User: I want to understand the surface that a 64-residue minibinder covers on its target, a bacterial Peptidase A2 domain-containing protein.

Target sequence: MVKPTFTFPYQFKFITDGKILNPLLYLPLKIELGWRNSWFLLDSGADTTMLPLSMAKRLGLSYDSNKKGKLLGIGDKSLDGYSGSIIIKIGQKELKVRCDFIDAEDSTLLLGRLDVFDKFNIHFDTTNKKIIFHSV

Starting binder: MQLLEIRVADVTIVLVEERDVNGEPFYNVEIFTDSGGYRMRWFDELEDALEFIAEVIEKALRSQ

In silico complex, binder last:
Amino acid sequence: MVKPTFTFPYQFKFITDGKILNPLLYLPLKIELGWRNSWFLLDSGADTTMLPLSMAKRLGLSYDSNKKGKLLGIGDKSLDGYSGSIIIKIGQKELKVRCDFIDAEDSTLLLGRLDVFDKFNIHFDTTNKKIIFHSV
Amino acid sequence: MQLLEIRVADVTIVLVEERDVNGEPFYNVEIFTDSGGYRMRWFDELEDALEFIAEVIEKALRSQ
């Protein structure tokens, strides 16, 4: 059986003293009213995908209002959040991805390891400026 | 619905009107930089989104 591959643009983020890799993916996200393309930061350092709770409320994403928890934030702050899931497409592959909806308005959507990284071998091709997802 | 897209220095700002589950509008401001940065912020009122955009424009102009 042929295992599909999916390719995304891979752009460097420039900072004062150089450049760093910025794996920003434009992915369809299932919302109540259909599909909405959304920018996700691919983050191999994140165990769980994280989205703003306000996005879940505005767009009708599924979360368990009875499973509120505190999430360890950056620094000495914790963030309130709720467990849930989203449906996204990576290329043509539709995935149900467990996630945390955090109480923050001004954030980048983080695409973490759970339900994602074990489904693909991910190749970061700096030379050709591509991120390539090989289905496993 | 994209309402505007403007470029100031190395910053691109996109204002999008979206509808929530109740059919009410809200406003998403997306900010891209040539260096590869991306940020978004949501507002319930267009006026607040436009005020935020003005602040982003001013900051971008001062950074040249």

Reply: The binder lies across a mixed surface of the target: hydrophobic strand residues L24, W39 and L109, a helix carrying M55, R58 and L59, the charged strand residue R36, and loops around F14 and D106. All structures and outcomes here are computed, not measured, with each edit judged by how a model rates the predicted interface.

User: The first trial is G37F. Does it make a stronger or weaker binder than the start?

Reply: Neither; it is predicted to be about on par. Position 37, in the binder's fourth strand, makes no steady target contact as glycine or phenylalanine, so the ring adds bulk without finding a partner. The binder's W42 also loses its contact with the target's S54. The start remains the best design so far.

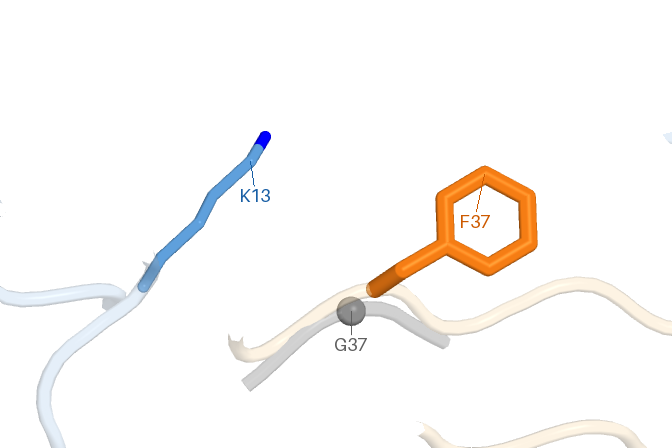
G37F near the target's K13, with the old side chain gray, the new one orange and target residues blue. Only one of the repeated predictions is pictured each time, with dashes for its possible hydrogen bonds; some don't hold up in repeat predictions, and the text doesn't count them.

User: How does E18R compare with the best design so far?

Reply: It falls short in predicted affinity. E18, in the binder's second strand, forms a salt bridge with the target's R36. Arginine puts like charges together, which probably explains why the model cannot place this variant reliably. E18 stays.

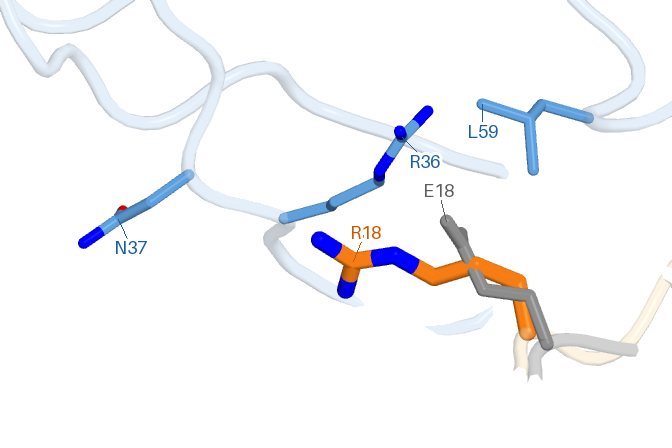
E18R with the target's R36, N37 and L59.

User: Would you keep or drop E18D, R19W and F32V together?

Reply: Drop them; predicted binding suffers, and no dependable bound arrangement emerges. Aspartate keeps the charge but may not reach the target's R36. Tryptophan adds bulk where R19 only grazes the target's L33 and L59, and valine removes the third-strand ring that rests on the target's W39. Any of these could be responsible.

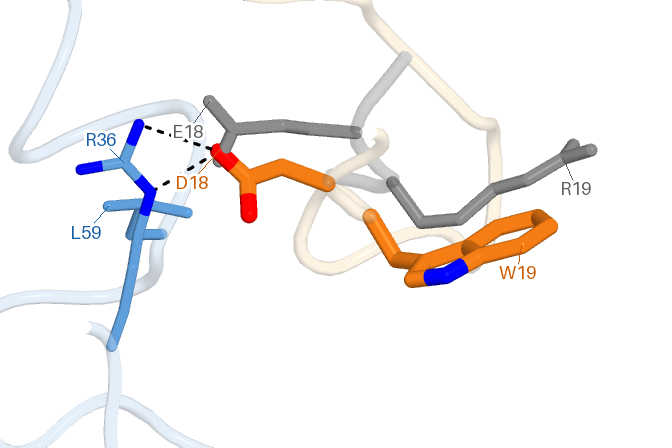
E18D and R19W with the target's R36 and L59.

User: Is the combination of D20L, Y38F and R41A stronger or weaker?

Reply: Weaker, by prediction, so it is set aside. The binder's D20 lies against the target's R58, Y38 against L24 and W39, and R41 just brushes D106. The edits remove two charges and a hydroxyl, but the variant's placement is too uncertain to show which loss matters.

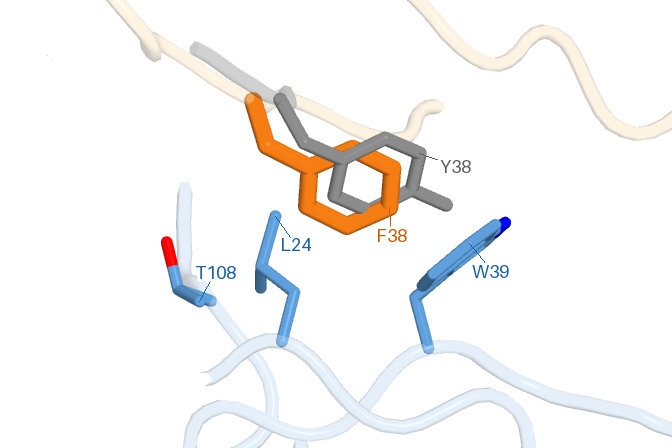
Y38F with the target's L24, W39 and T108.

User: How does R39H compare?

Reply: It closely matches the best design so far in predicted affinity and is not adopted. The binder's R39, in the fourth strand, forms a salt bridge with the target's D106, whereas histidine only skims S107 and T108. Meanwhile the binder's Y38 gains a backbone hydrogen bond to T108. Either the bridge contributes little or the new bond offsets its loss.

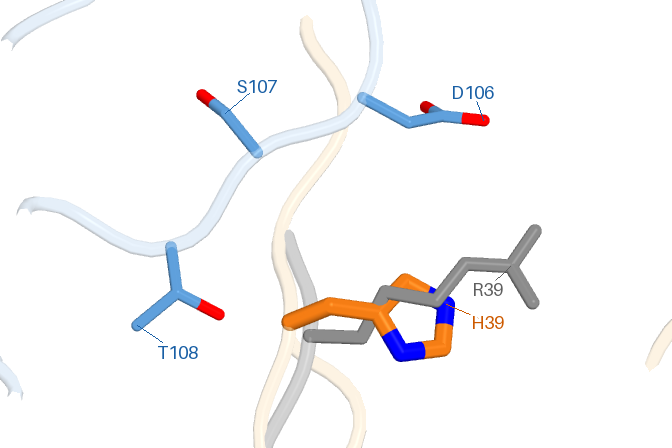
R39H with the target's D106, S107 and T108.

User: Keep or drop V21L?

Reply: Either way; predicted binding hardly shifts, so valine stays. This binder loop residue nestles against the target's E32 and L59 and forms a backbone hydrogen bond with R58. Leucine keeps all that and reaches G60. The binder's Y38 and M40 also gain backbone bonds to the target's T108 and S107, yet the extra contacts bring no clear benefit.

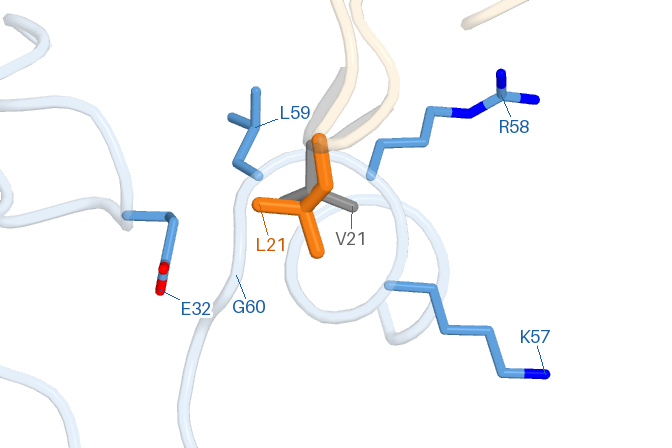
V21L with the target's E32 and K57 through G60.

User: Is V21D stronger or weaker?

Reply: It is predicted to be weaker, with no convincing fit to the target, and is dropped. Aspartate brings a short, negative side chain to where valine touches the target's acidic E32 and hydrophobic L59. Repulsion and poor packing are both plausible causes.

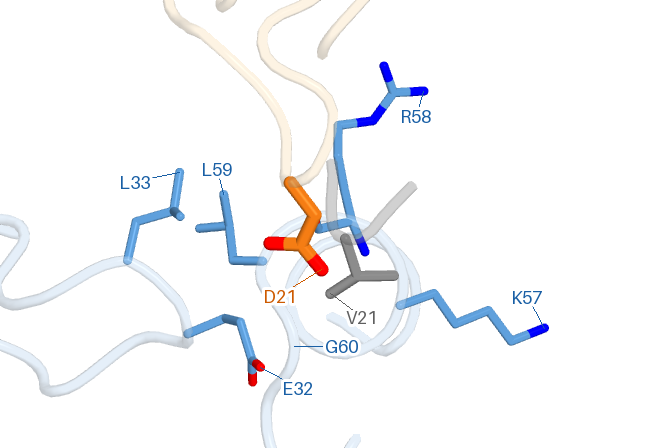
V21D with the target's E32, L33 and K57 through G60.

User: How does E18P compare with the best design so far?

Reply: It falls short in the prediction, and its position on the target is uncertain. Proline cannot form a salt bridge with the target's R36, and its missing backbone NH may also disturb the binder's strand. Glutamate is retained.

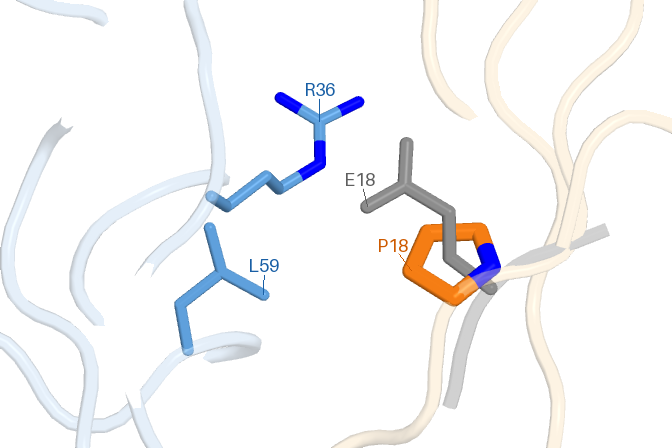
E18P with the target's R36 and L59.

User: Would you keep F26E, E30Q and F32Y as a set?

Reply: Drop them; computed binding suffers, leaving no trustworthy complex to inspect. All sit in the binder's third strand. F26 covers the target's R58 and L59, while F32 rests on W39 and E30 barely reaches it. Swapping the F26 ring for a charge is the most drastic change chemically, but this trial cannot separate it from the others.

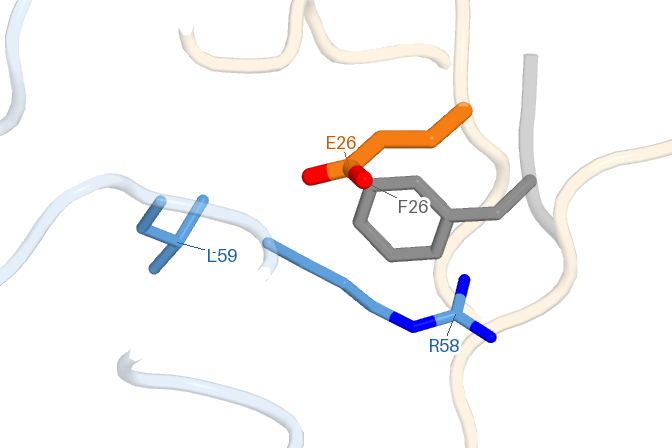
F26E with the target's R58 and L59.

User: Is W42L stronger or weaker?

Reply: Stronger, according to the prediction, and it becomes the best design so far. W42, in the binder's fourth strand, leans on S54, M55 and R58 of the target's helix. Leucine keeps M55 and R58. Nearby, the binder's Y38 and M40 gain backbone hydrogen bonds to the target's T108 and S107, and R41 meets E105. The smaller side chain may let the strand settle better, although the same bonds appear with V21L without a gain, so they are not the whole explanation.

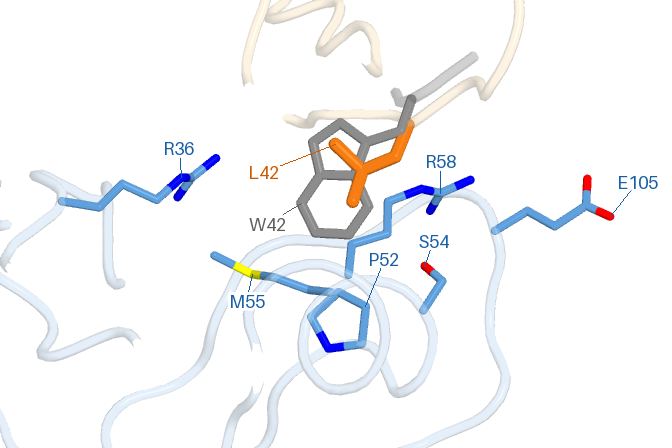
W42L with the target's R36, P52, S54, M55, R58 and E105.

User: How does M40V compare with that design?

Reply: It outperforms it by a large predicted margin and is carried forward with W42L. The binder's M40 touches the target's P52 and L109 and bonds backbone to backbone with S107. Valine gives up P52 but keeps the rest, and the binder's L42 now reaches the target's S54. These modest changes do not account for so large a gain. One possibility is that valine, which is branched and favors strands, steadies this segment better than flexible methionine.

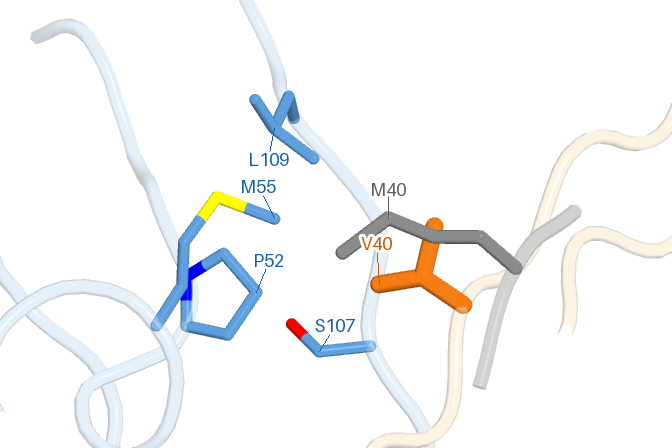
M40V with the target's P52, M55, S107 and L109.

User: Keep or drop Y38F, R39G and E45Y together?

Reply: Keep them; predicted binding improves, making this the best design so far. The binder's F38 retains tyrosine's contacts with the target's L24 and W39 and its backbone bond to T108, and adds L109, a hydrophobic setting that suits a ring without a hydroxyl. G39 gives up the salt bridge to the target's D106 and only grazes S107 and T108. Position 45, in a binder loop, has no steady contact before or after.

Farther away, the binder's E5 and T12 now touch the target's F14, and R7 hydrogen bonds to that residue's backbone. No single edit can take the credit, and Y38F also belongs to the earlier, unfavorable set with D20L and R41A.

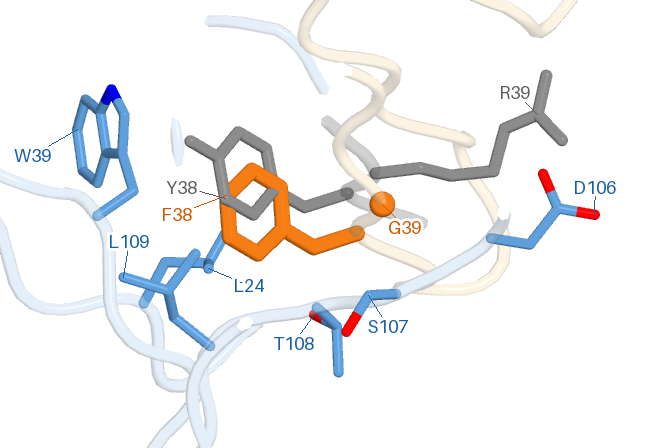
Y38F and R39G with the target's L24, W39 and D106 through L109.

User: Is D20W stronger or weaker?

Reply: Much weaker in the prediction, so D20 stays. This small acid in the binder's second strand sits against the target's positive R58. Tryptophan removes the complementary charge and adds considerable bulk. Either could matter, and the model offers no reliable arrangement to distinguish them.

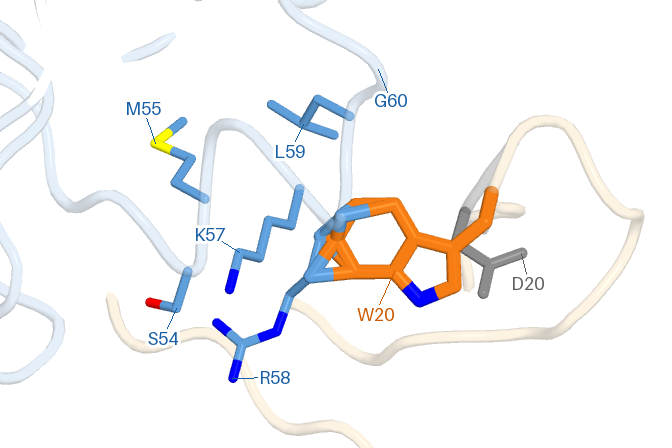
D20W with the target's S54, M55 and K57 through G60.

User: How does V21K compare?

Reply: Its predicted affinity closely matches the best design so far, and valine remains. Lysine loses the target's L59 but keeps the contact with E32 and the backbone bond to R58. Since leucine and lysine are tolerated and aspartate is not, the trouble with V21D is more likely its negative charge near the target's E32 than charge in general.

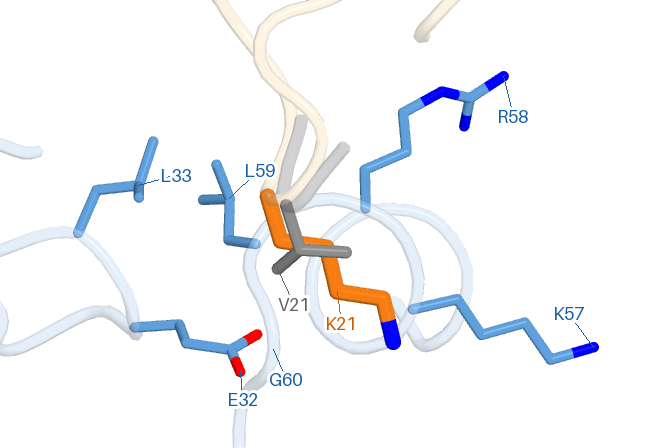
V21K with the target's E32, L33 and K57 through G60.

User: Would you keep F26H?

Reply: Drop it; predicted binding suffers greatly, and the binder no longer has a well-defined placement. F26 lies on the target's R58 and L59. Histidine is also a ring, but smaller and more polar, so this spot seems to need a hydrophobic face. That also fits the earlier result for the set containing F26E.

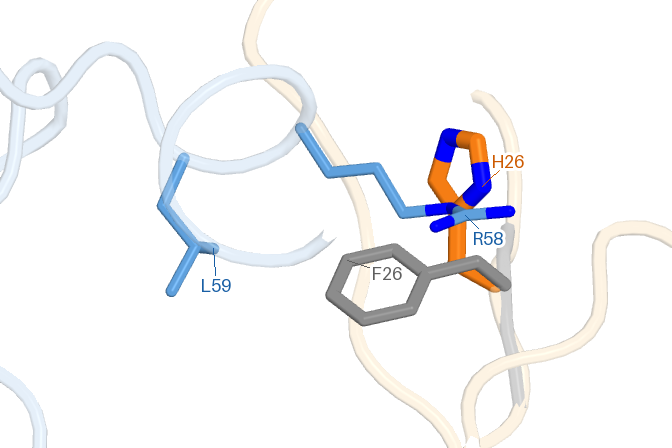
F26H, laid onto the earlier design's pose, with the target's R58 and L59.

User: Are E5L, D20L and E30I together stronger or weaker?

Reply: Far weaker, as modelled, with no credible docking, so none is kept. Each swaps a binder acid for a hydrophobic residue: E5 in the first strand against the target's F14, D20 against R58, and E30 at the edge of W39. Every variant replacing D20 has fared worse, which makes it a suspect, but D20L is not isolated here.

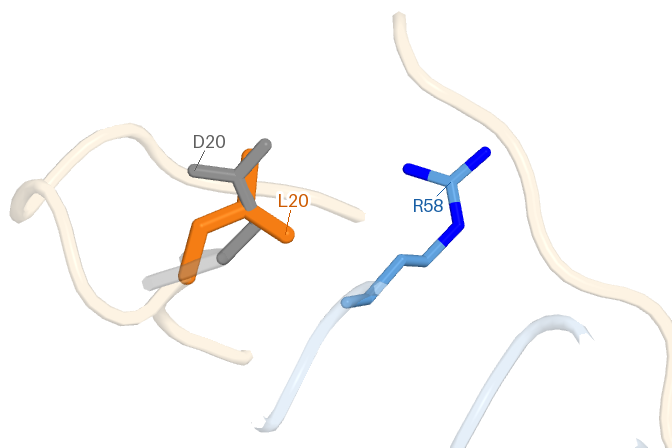
D20L with the target's R58.

User: How does the set R7V, E18K and F32I compare?

Reply: It falls far short in predicted affinity and is discarded. Valine cannot make the side-chain hydrogen bonds that the binder's R7 offers to the target's T16 and F14 backbone. Lysine reverses the charge facing R36. Isoleucine replaces a ring that now contacts the target's F12, F14, L24 and W39. The variant cannot be placed with confidence, and the blame cannot be divided.

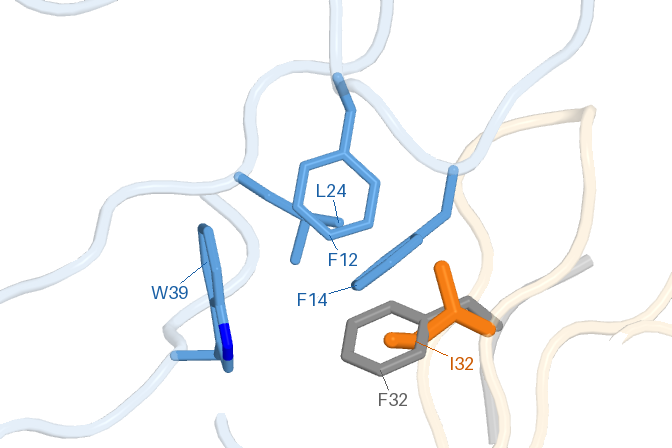
F32I, laid onto the earlier design's pose, with the target's F12, F14, L24 and W39.

User: Keep or drop F43L?

Reply: Either way; predicted binding is about the same, so F43 stays. Both side chains at this fourth-strand position only graze the target's R58. The binder's V14 loses its contact with the target's F14, with no evident cost.

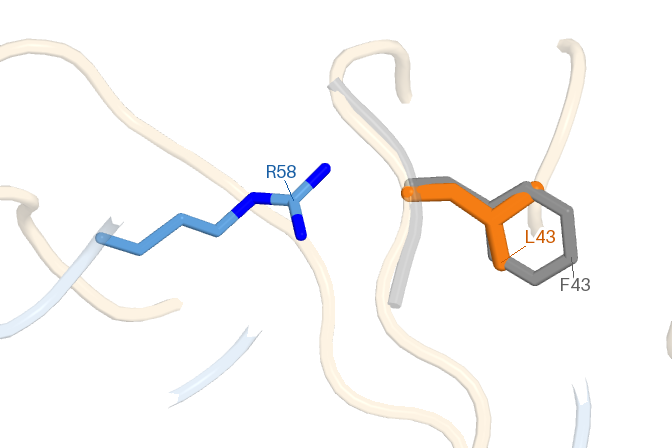
F43L with the target's R58.

User: Which design is best overall, and what does this target want?

Reply: The best carries Y38F, R39G, M40V, W42L and E45Y. Its interface is modelled with confidence, and it is predicted to bind far better than the start.

Final binder: MQLLEIRVADVTIVLVEERDVNGEPFYNVEIFTDSGGFGVRLFDYLEDALEFIAEVIEKALRSQ

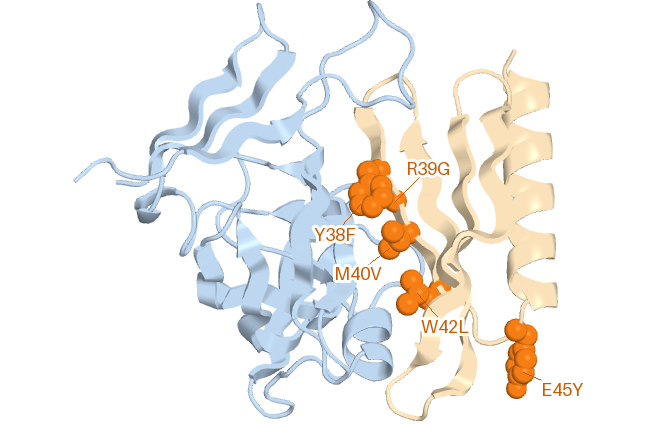
The final complex, with the target pale blue, the binder pale orange and side chains that differ from the start as orange spheres.

The predictions favor compact hydrophobic side chains in the binder's fourth strand: V40 against the target's L109 and L42 against its helix, with backbone hydrogen bonds to S107 and T108. They also favor the binder's F26 over the target's R58 and L59, E18 opposite R36, and D20 beside R58.

The binder's F32 and F38 cover the target's hydrophobic patch around L24 and W39, though both are tested only in combinations. Its R7 hydrogen bonds to the target's F14 and T16, while R41 and D44 form salt bridges with E105 and D106, and with R58, respectively, none tested alone.

Binder positions 37, 39 and 43 tolerate the substitutions tried, and position 21 accepts valine, leucine or lysine. The predictions argue against a positive charge or proline at 18, tryptophan at 20, aspartate at 21, a polar replacement at 26, and a return to the larger methionine and tryptophan at 40 and 42.